Student: The target is a DUF2218 domain-containing protein from Alphaproteobacteria, possibly just one domain of it, and the binder is a nanobody.

Target sequence: MLKFSADVQTTSASKYLQQLCKHFAHKVTVDYTPEEARVQFPPGRCLMLADTETLRFHCQADNEKAMPVIKDIIERHLVKFAWREELTFQWVNEIPAEAEEILLSPAFMTAPESNDQKEGAGEQAH

Starting nanobody: QVQLVESGGGLVQPGRSLRLSCAASGYLVRFIRRAWYRQAPGKQRELVASINSLGDANYADSVKGRFTISRDNGKNTVYLQMNSLKPEDTAVYYCNVGRYDYWGQGTQVTVSS

Structure prediction before any mutation:
């Protein structure tokens, strides 16, 4: 399997993340919030992260032929949504360990419940 | 491994203010929701405030209008500004990185005459 990443500098990161996910949800399994998305492509996976200045992609492809397909799907659609600006993609063939743990988890499409989602109601087991 | 360090707790009189800080390490921390929880003696730990990577904050009803959460991604630090403190705010305050279930050691806040 191959692992690759890109950082795209934009002040519209969350907007583009959500536009990509709405589009992809017609064809593949997607789980997203305004700041994070998890996409299950047939030949691989993508974790997308947004803050106020950066849209970050961390991807896995099942094989060498799948990698350019996943890159092309992401780039082609993002360029279409970002019609007001020119975006730069600089793919690198590495993923930070923290992102890799999420991307390759068996629970990738079923993220663990976060503590802030419990709304302070339940007693935690300690 | 993510490391969290809380600071800024102490003993203060009712009506005063404190500012808590939580410094964190880790690559993903700037993209992850951060939170403050508190636990008073004999009570369950409760969510006080959270903030996502976009700056959107949520507050428990008991602190809304008095407490403000903020973040500085350049320092990987989250702050809790606590104004108009009441005796009911007395607790150990914990910061949290929810995705990884990482918790700080806690900082004591005591509001007492």
């Amino acid at each position: 399997m191959l692992k690759f990443s890109a950082d795209v500098q934009t002040t519209s990161a969350s907007k583009y993340l959500q536009q990509l996910c709405k589009h992809f949800a017609h064809k593949v399994t997607v789980d997203y919030t305004p700041e994070e998305a998890r996409v299950q492509f047939p030949p691989g996976r993508c974790l997308m992260l947004a803050d106020t200045e950066t849209l970050r992609f961390h991807c896995q492809a099942d094989n060498e032929k799948a990698m350019p397909v996943i890159k092309d799907i992401i780039e082609r659609h993002l360029v279409k949504f970002a019609w007001r600006e020119e975006l730069t993609f600089q793919w690198v063939n590495e993923i930070p360990a923290e992102a890799e743990e999420i991307l390759l988890s068996p629970a990738f499409m079923t993220a663990p419940e976060s503590n802030d989602q419990k709304e302070g109601a339940g007693e935690q087991a300690h | 491994q993510v490391q969290l360090v809380e600071s800024g707790g102490g003993l203060v009189q009712p009506g005063r203010s404190l500012r808590l800080s939580c410094a964190a390490s880790g690559y993903l921390v700037r993209f992850i929701r951060r939170a403050w929880y508190r636990q008073a003696p004999g009570k369950q730990r409760e969510l006080v405030a959270s903030i996502n990577s976009l700056g959107d904050a949520n507050y428990a009803d008991s602190v809304k209008g008095r407490f403000t959460i903020s973040r500085d991604n350049g320092k990987n630090t989250v702050y809790l500004q606590m104004n108009s403190l009441k005796p009911e705010d007395t607790a150990v305050y914990y910061c949290n990185v929810g995705r990884y279930d990482y918790w700080g050691q806690g900082t004591q806040v005591t509001v007492s005459s």

What is the site like?

Tutor: It spans strands carrying E36, R38, L49 and R56, loops carrying E35 and D51, and helical positions such as E98, I102 and D116. It is largely acidic, with some basic and hydrophobic spots. All the structures here, and every gain or loss in binding, are computed predictions that no measurement has confirmed.

Student: With the starting nanobody as the reference, what does L54F in its CDR2 do?

Tutor: Predicted binding is greatly reduced. The binder's L54 nestles against the target's S14, P34, E35 and D51, whereas the variant cannot be placed reliably. A rigid aromatic ring may not fit the space that leucine fills.

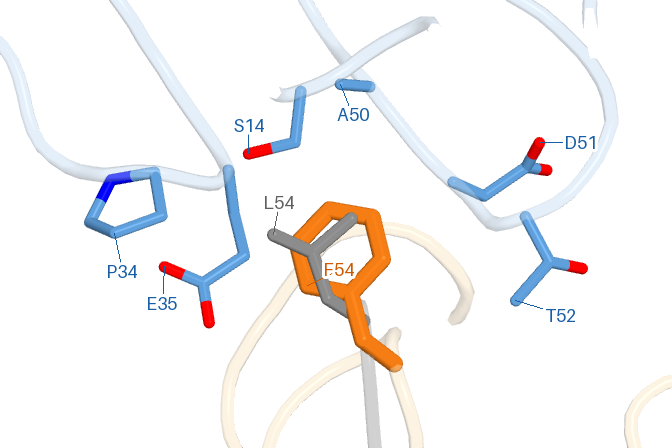
L54F is shown with the old side chain in gray, the new one in orange, and target residues including S14, P34, E35 and D51 in blue. Here and below, any dashes link polar atoms that lie close in one sampled model; the description keeps to bonds found in a majority of the models.

Student: And Y27F, in CDR1?

Tutor: It is predicted to be tolerated, with no clear gain, so the reference stays. Removing the hydroxyl costs hydrogen bonds to the target's R56 and H58, while contact with P96 and a backbone hydrogen bond to E98 remain. Elsewhere, the binder's L28 reaches target L49 and its N52 hydrogen-bonds to target E35, which may compensate.

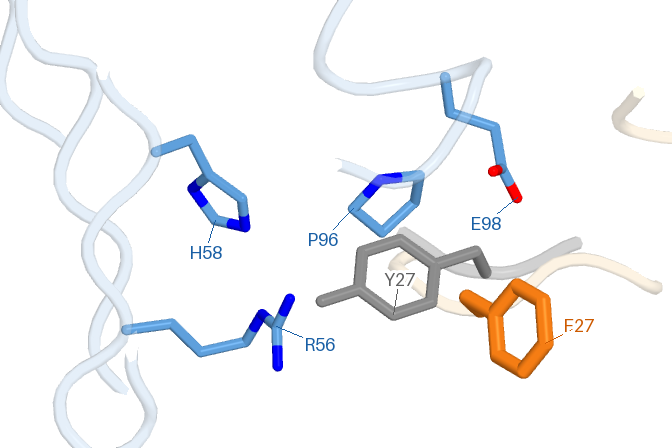
Y27F is shown with target R56, H58, P96 and E98.

Student: What about R99H, in CDR3?

Tutor: Predicted binding is essentially unchanged, and arginine stays. It forms a salt bridge with target E36 and rests against I102, but lies near the positive R38. In a shifted pose, histidine hydrogen-bonds to both E36 and R38 and meets P112, apparently an even trade.

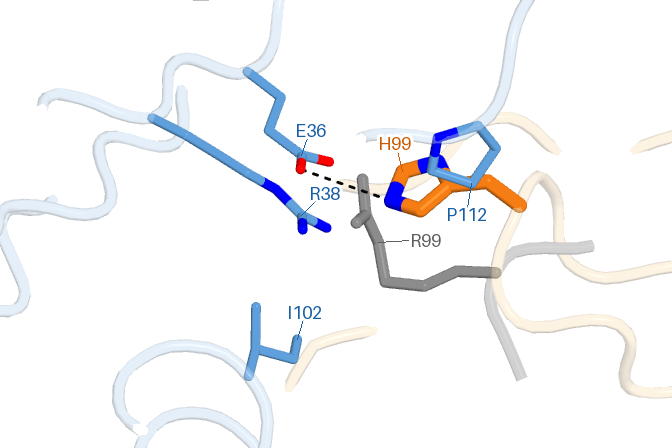
R99H is shown with target E36, R38, I102 and P112.

Student: How do F31R, R33N and R99K fare together?

Tutor: That variant is a far poorer predicted binder, with no dependable placement. In the reference, CDR1's F31 lies across target L49, A50, D51 and R56, and its neighbour R33 forms salt bridges with target E35 and D116. Losing both the ring and those bridges could explain it, while lysine at least preserves the charge at 99, but the effects cannot be separated.

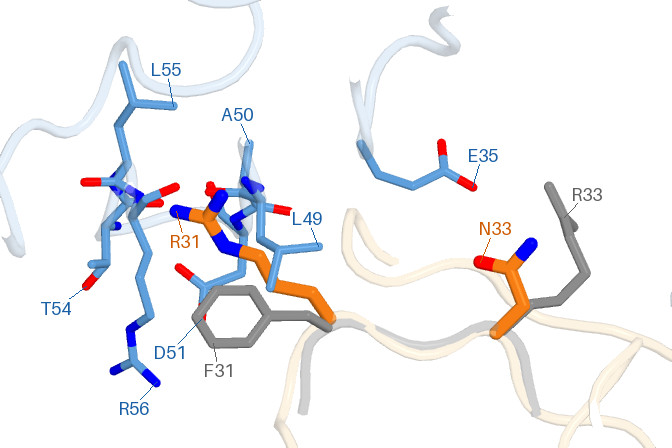
F31R and R33N are laid onto the reference pose beside target E35, L49, D51 and R56.

Student: And R33H alone?

Tutor: Predicted binding is reduced. The salt bridges to target E35 and D116 disappear, and histidine only grazes E35. Being shorter and mostly neutral, it probably cannot span these acidic groups as arginine does.

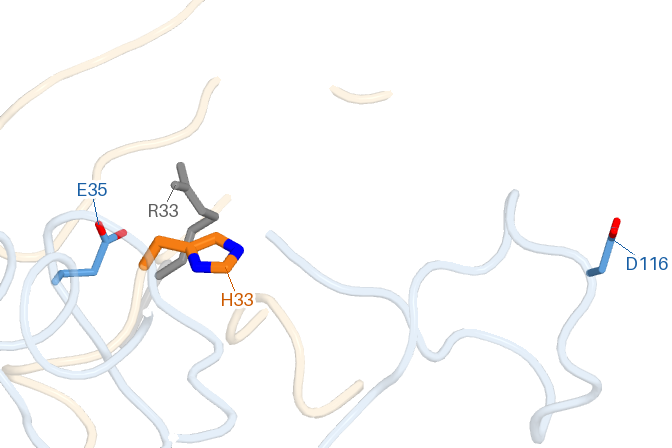
R33H is shown with target E35 and D116.

Student: What does D101S do in CDR3?

Tutor: It leaves predicted binding about the same and is not adopted. The aspartate only brushes target N115, and serine finds no lasting partner as the pose shifts. There seems to be little to lose here in this reference.

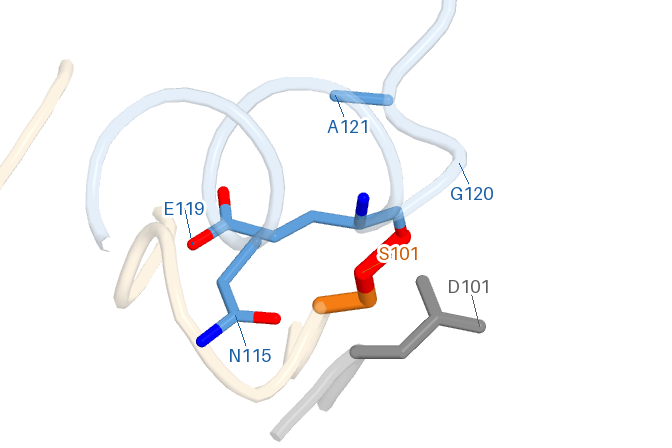
D101S is shown with target N115, E119, G120 and A121.

Student: How about S53R, in CDR2?

Tutor: It is predicted to be severely damaging. Serine hydrogen-bonds to the backbone of target A50 and sits against D51, while the variant has no well-defined pose. Arginine's charge might seem to suit D51, but such a close approach to the backbone probably leaves it no room.

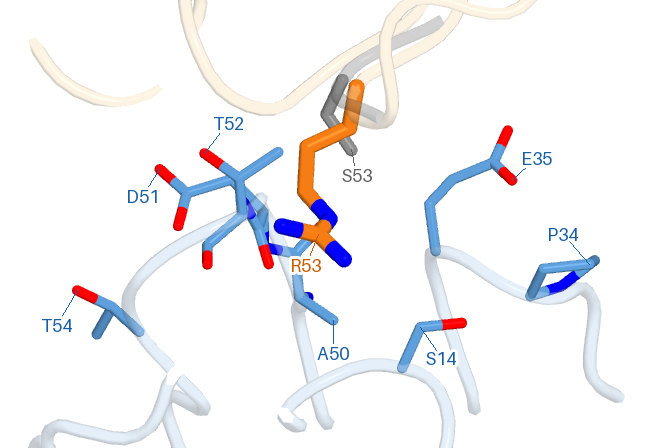
S53R is laid onto the reference pose near target E35, A50, D51 and T52.

Student: What happens with L54H?

Tutor: Predicted binding is sharply reduced, and the modelled placement becomes uncertain. Like phenylalanine, histidine puts a flat ring where leucine meets target S14, P34, E35 and D51. With polar and nonpolar rings both faring badly, shape may be what matters.

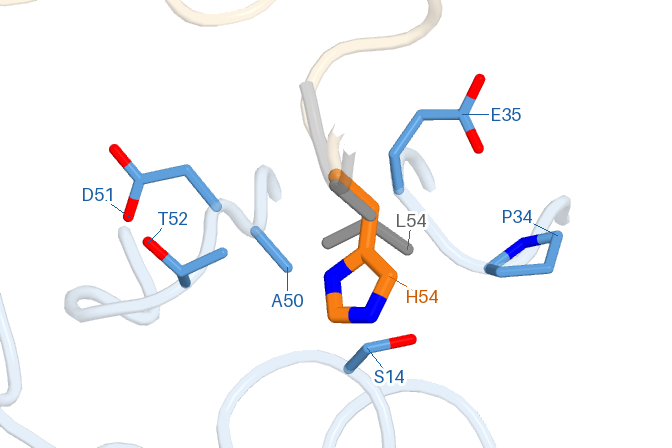
L54H is laid onto the reference pose among target S14, P34, E35 and D51.

Student: And Y27E?

Tutor: Predicted binding is improved, and this variant becomes the reference. Glutamate keeps contact with target P96 but gives up tyrosine's hydrogen bonds to R56 and H58 and the backbone bond to E98. The binder's L28 gains contact with target L49, though that also happens with Y27F, to no net benefit. A negative charge near target R56 may help, but no salt bridge appears, so the contacts do not really explain the gain.

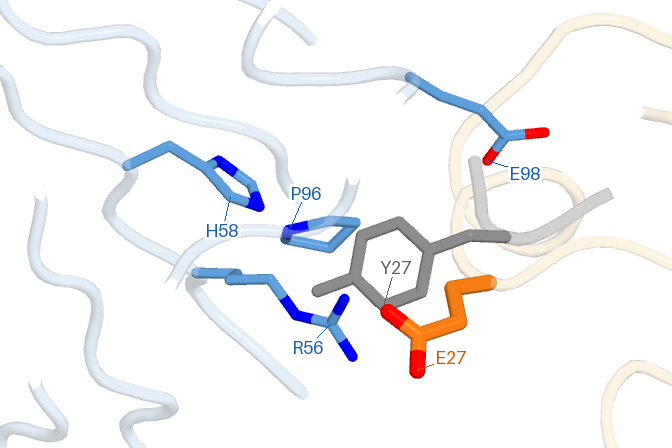
Y27E is shown with target R56, H58, P96 and E98.

Student: With E27 in place, what do G26D, G98L and R99Y do?

Tutor: Together they are predicted to be very damaging, and no reliable pose emerges. The binder's G26 and G98 skim target E98 and Q117, respectively. Replacing glycines can strain a loop, aspartate may repel target E98, and tyrosine cannot keep the salt bridge to target E36. Any of these could contribute.

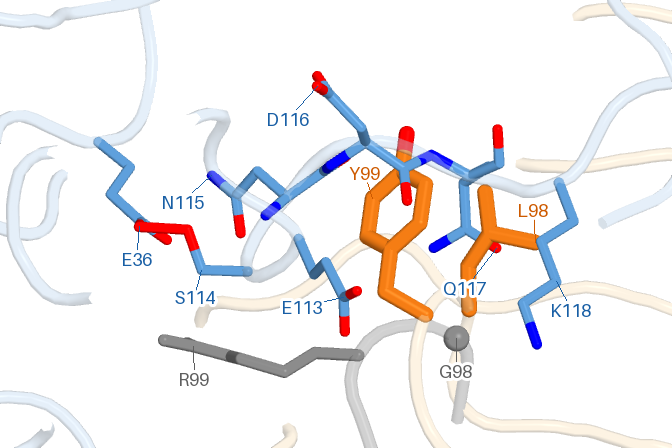
R99Y and G98L are laid onto the reference pose near target E36, E113, D116 and Q117.

Student: What about G55N, N96Y and Y100F?

Tutor: This is a better predicted binder, so all three mutations join Y27E in the reference. The binder's Y100 has only glancing contact with target E98 and I102, whereas F100 settles against both, perhaps because a ring without a hydroxyl suits the hydrophobic I102. The new N55 brushes target T52, where glycine has no steady partner, and position 96 swaps a faint contact with target Q117 for one with D116. The pose also shifts, and the binder's L28 loses its backbone hydrogen bond to target E98. No single mutation can take the credit.

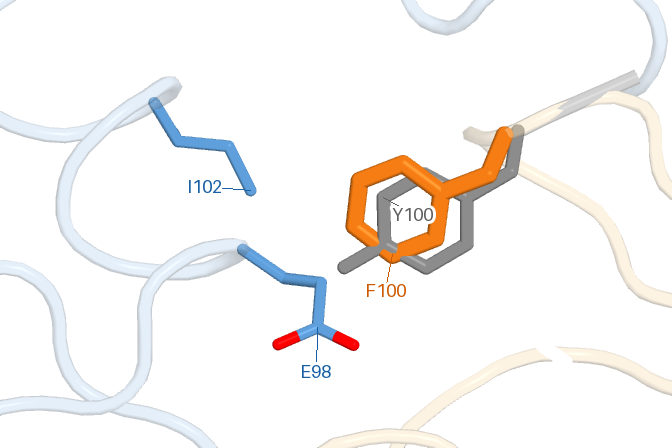
Y100F is shown with target E98 and I102.

Student: From there, how do L28K, S53M and F100H fare?

Tutor: Predicted binding is reduced, and the nanobody sits differently. Its L28 lies against target L49, E98 and A99, but lysine holds no stable contact. Methionine at 53 leaves target A50 and D51 for E36, R38, L47, L49 and I102, while histidine at 100 moves from E98 and I102 to P112. These new contacts apparently do not make up for the lost arrangement.

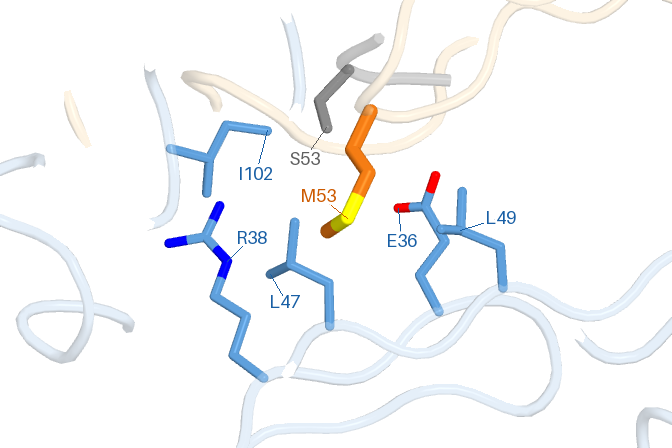
S53M is shown with target E36, R38, L47, L49 and I102, with the old binder laid onto the new pose.

Student: And L54R with G98N and R99A?

Tutor: The result is a much poorer predicted binder whose position is unresolved. Arginine puts a long, charged chain into leucine's niche by target P34, and alanine removes the salt bridges that R99 now makes with target E36 and E113. The binder's G98 has no steady contact, though replacing it could alter the loop. The other results at 54 make L54R a plausible contributor.

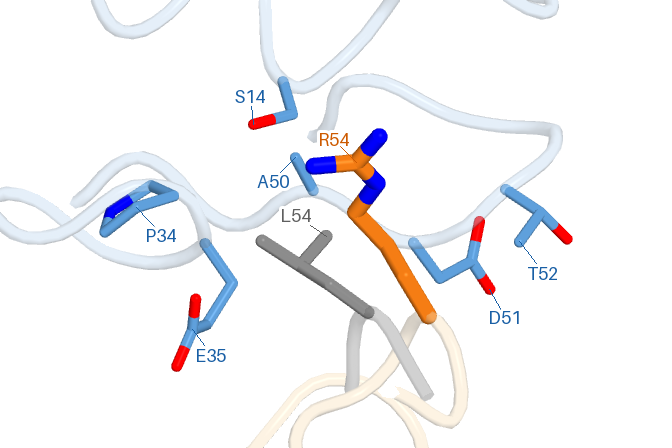
L54R is shown with target S14, P34, E35 and D51.

Student: What does L28V do in CDR1?

Tutor: It greatly reduces predicted binding. Leucine's contacts with target L49, E98 and A99 vanish, valine finds no lasting replacement, and the nanobody adopts another pose. Valine is also hydrophobic, but it is shorter and branches nearer the backbone, so leucine's reach and shape seem important.

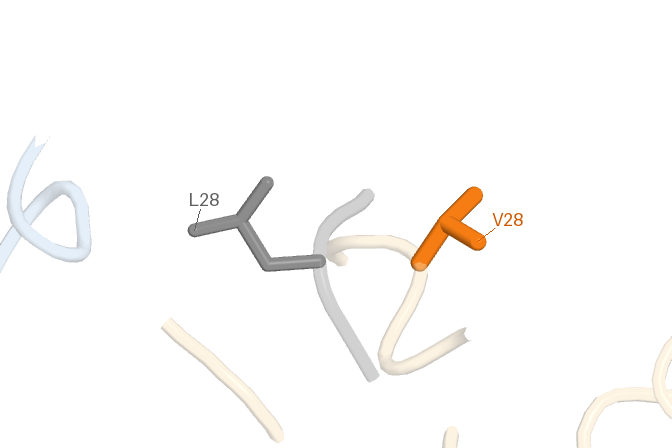
L28V is shown with the old binder laid onto the new pose and no target residue near enough to draw.

Student: How about L28H, R33H and Y96D?

Tutor: The combination is predicted to be highly damaging, leaving no trustworthy pose. It removes that same leucine, along with R33, which in this reference hydrogen-bonds to the backbone of target D116. It also puts an acid at 96, where tyrosine lightly touches the acidic D116. Lost packing, lost reach and repulsion are all possible causes.

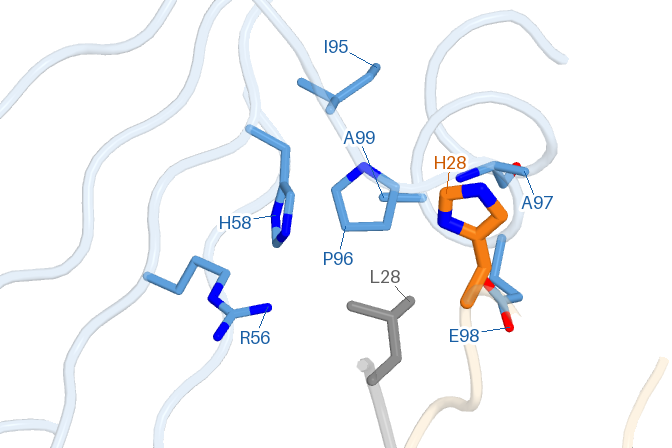
L28H is laid onto the reference pose near target R56, H58, P96, E98 and A99.

Student: And R30E, in CDR1?

Tutor: Predicted binding is greatly reduced. Arginine forms salt bridges with target D51 and E53 and a hydrogen bond with T54, while the variant cannot be positioned with confidence. Reversing the charge probably turns attraction to this acidic loop into repulsion.

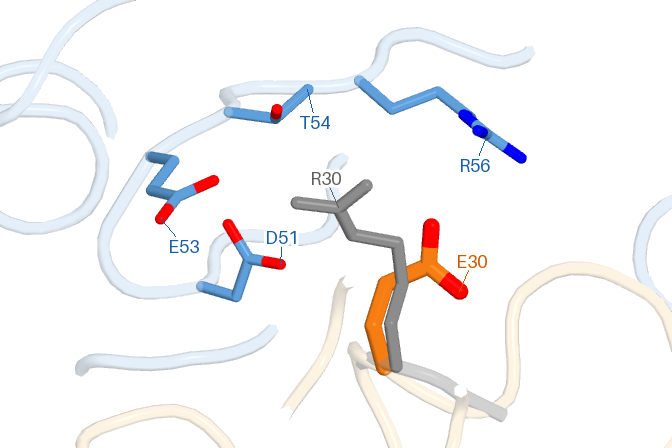
R30E is laid onto the reference pose beside target D51, E53, T54 and R56.

Student: What do S53V, L54Y and F100R do together?

Tutor: They are predicted to be severely damaging, and no convincing placement is found. Valine lacks the hydroxyl with which serine can bond to the backbone of target A50, and tyrosine brings another ring to the niche by target S14 and P34. Arginine replaces the phenylalanine that lies against target E98 and I102. The loss fits the earlier results at 54, but each mutation's share is unknown.

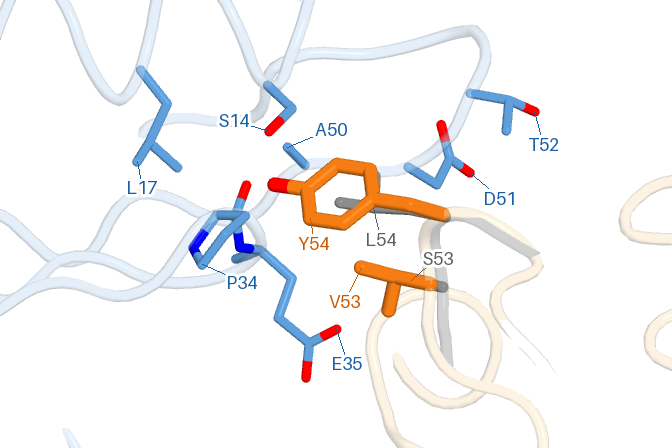
L54Y and S53V are laid onto the reference pose near target S14, P34, E35, A50 and D51.

Student: What if R30E comes with N55G and D101E?

Tutor: That is also a far poorer predicted binder, with no settled pose. Besides reversing the charge at 30, it replaces N55, which brushes target T52, and lengthens D101, which now hydrogen-bonds to target S114. R30E alone could account for the loss, so we learn only that the other mutations do not rescue it.

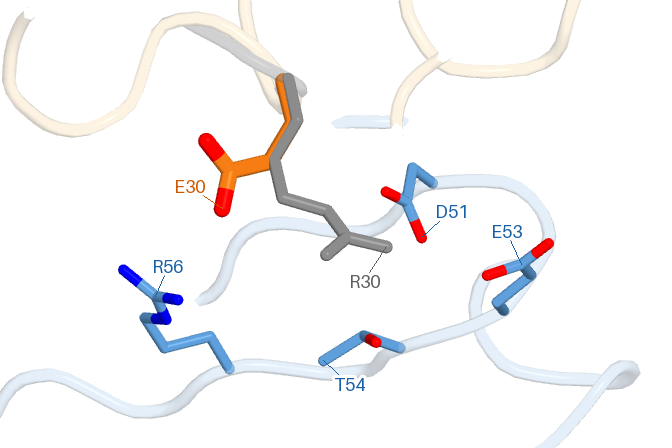
R30E is laid onto the reference pose near target D51, E53, T54 and R56.

Student: Which design is best overall?

Tutor: The one carrying Y27E, G55N, N96Y and Y100F. It is a far better predicted binder than the start, with an interface modelled at moderate confidence.

Final nanobody: QVQLVESGGGLVQPGRSLRLSCAASGELVRFIRRAWYRQAPGKQRELVASINSLNDANYADSVKGRFTISRDNGKNTVYLQMNSLKPEDTAVYYCYVGRFDYWGQGTQVTVSS

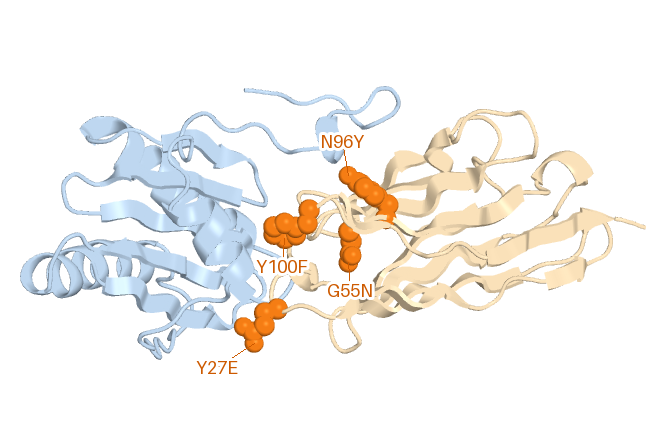
The whole final complex is shown with the target in pale blue, the binder in pale orange, and the side chains that differ from the start as orange spheres.

Student: So what does this target want from a binder?

Tutor: The predictions favor closely fitting leucines at binder positions 28 and 54, and a small serine at 53 against the backbone of target A50. They favor arginine at 30, facing target D51 and E53, and at 33, reaching target D116. The binder's F31 covers the surface around target L49, though its role is never isolated. Glutamate is preferred at 27, and F100 by target I102 is favored in company with N55 and Y96. At 99, arginine or histidine can engage target E36.

They argue against rings at 54, a shorter side chain at 28, bulk at 53, an acid at 30 and histidine at 33. Even on this acidic site, positive charge appears to help only where the side chain fits.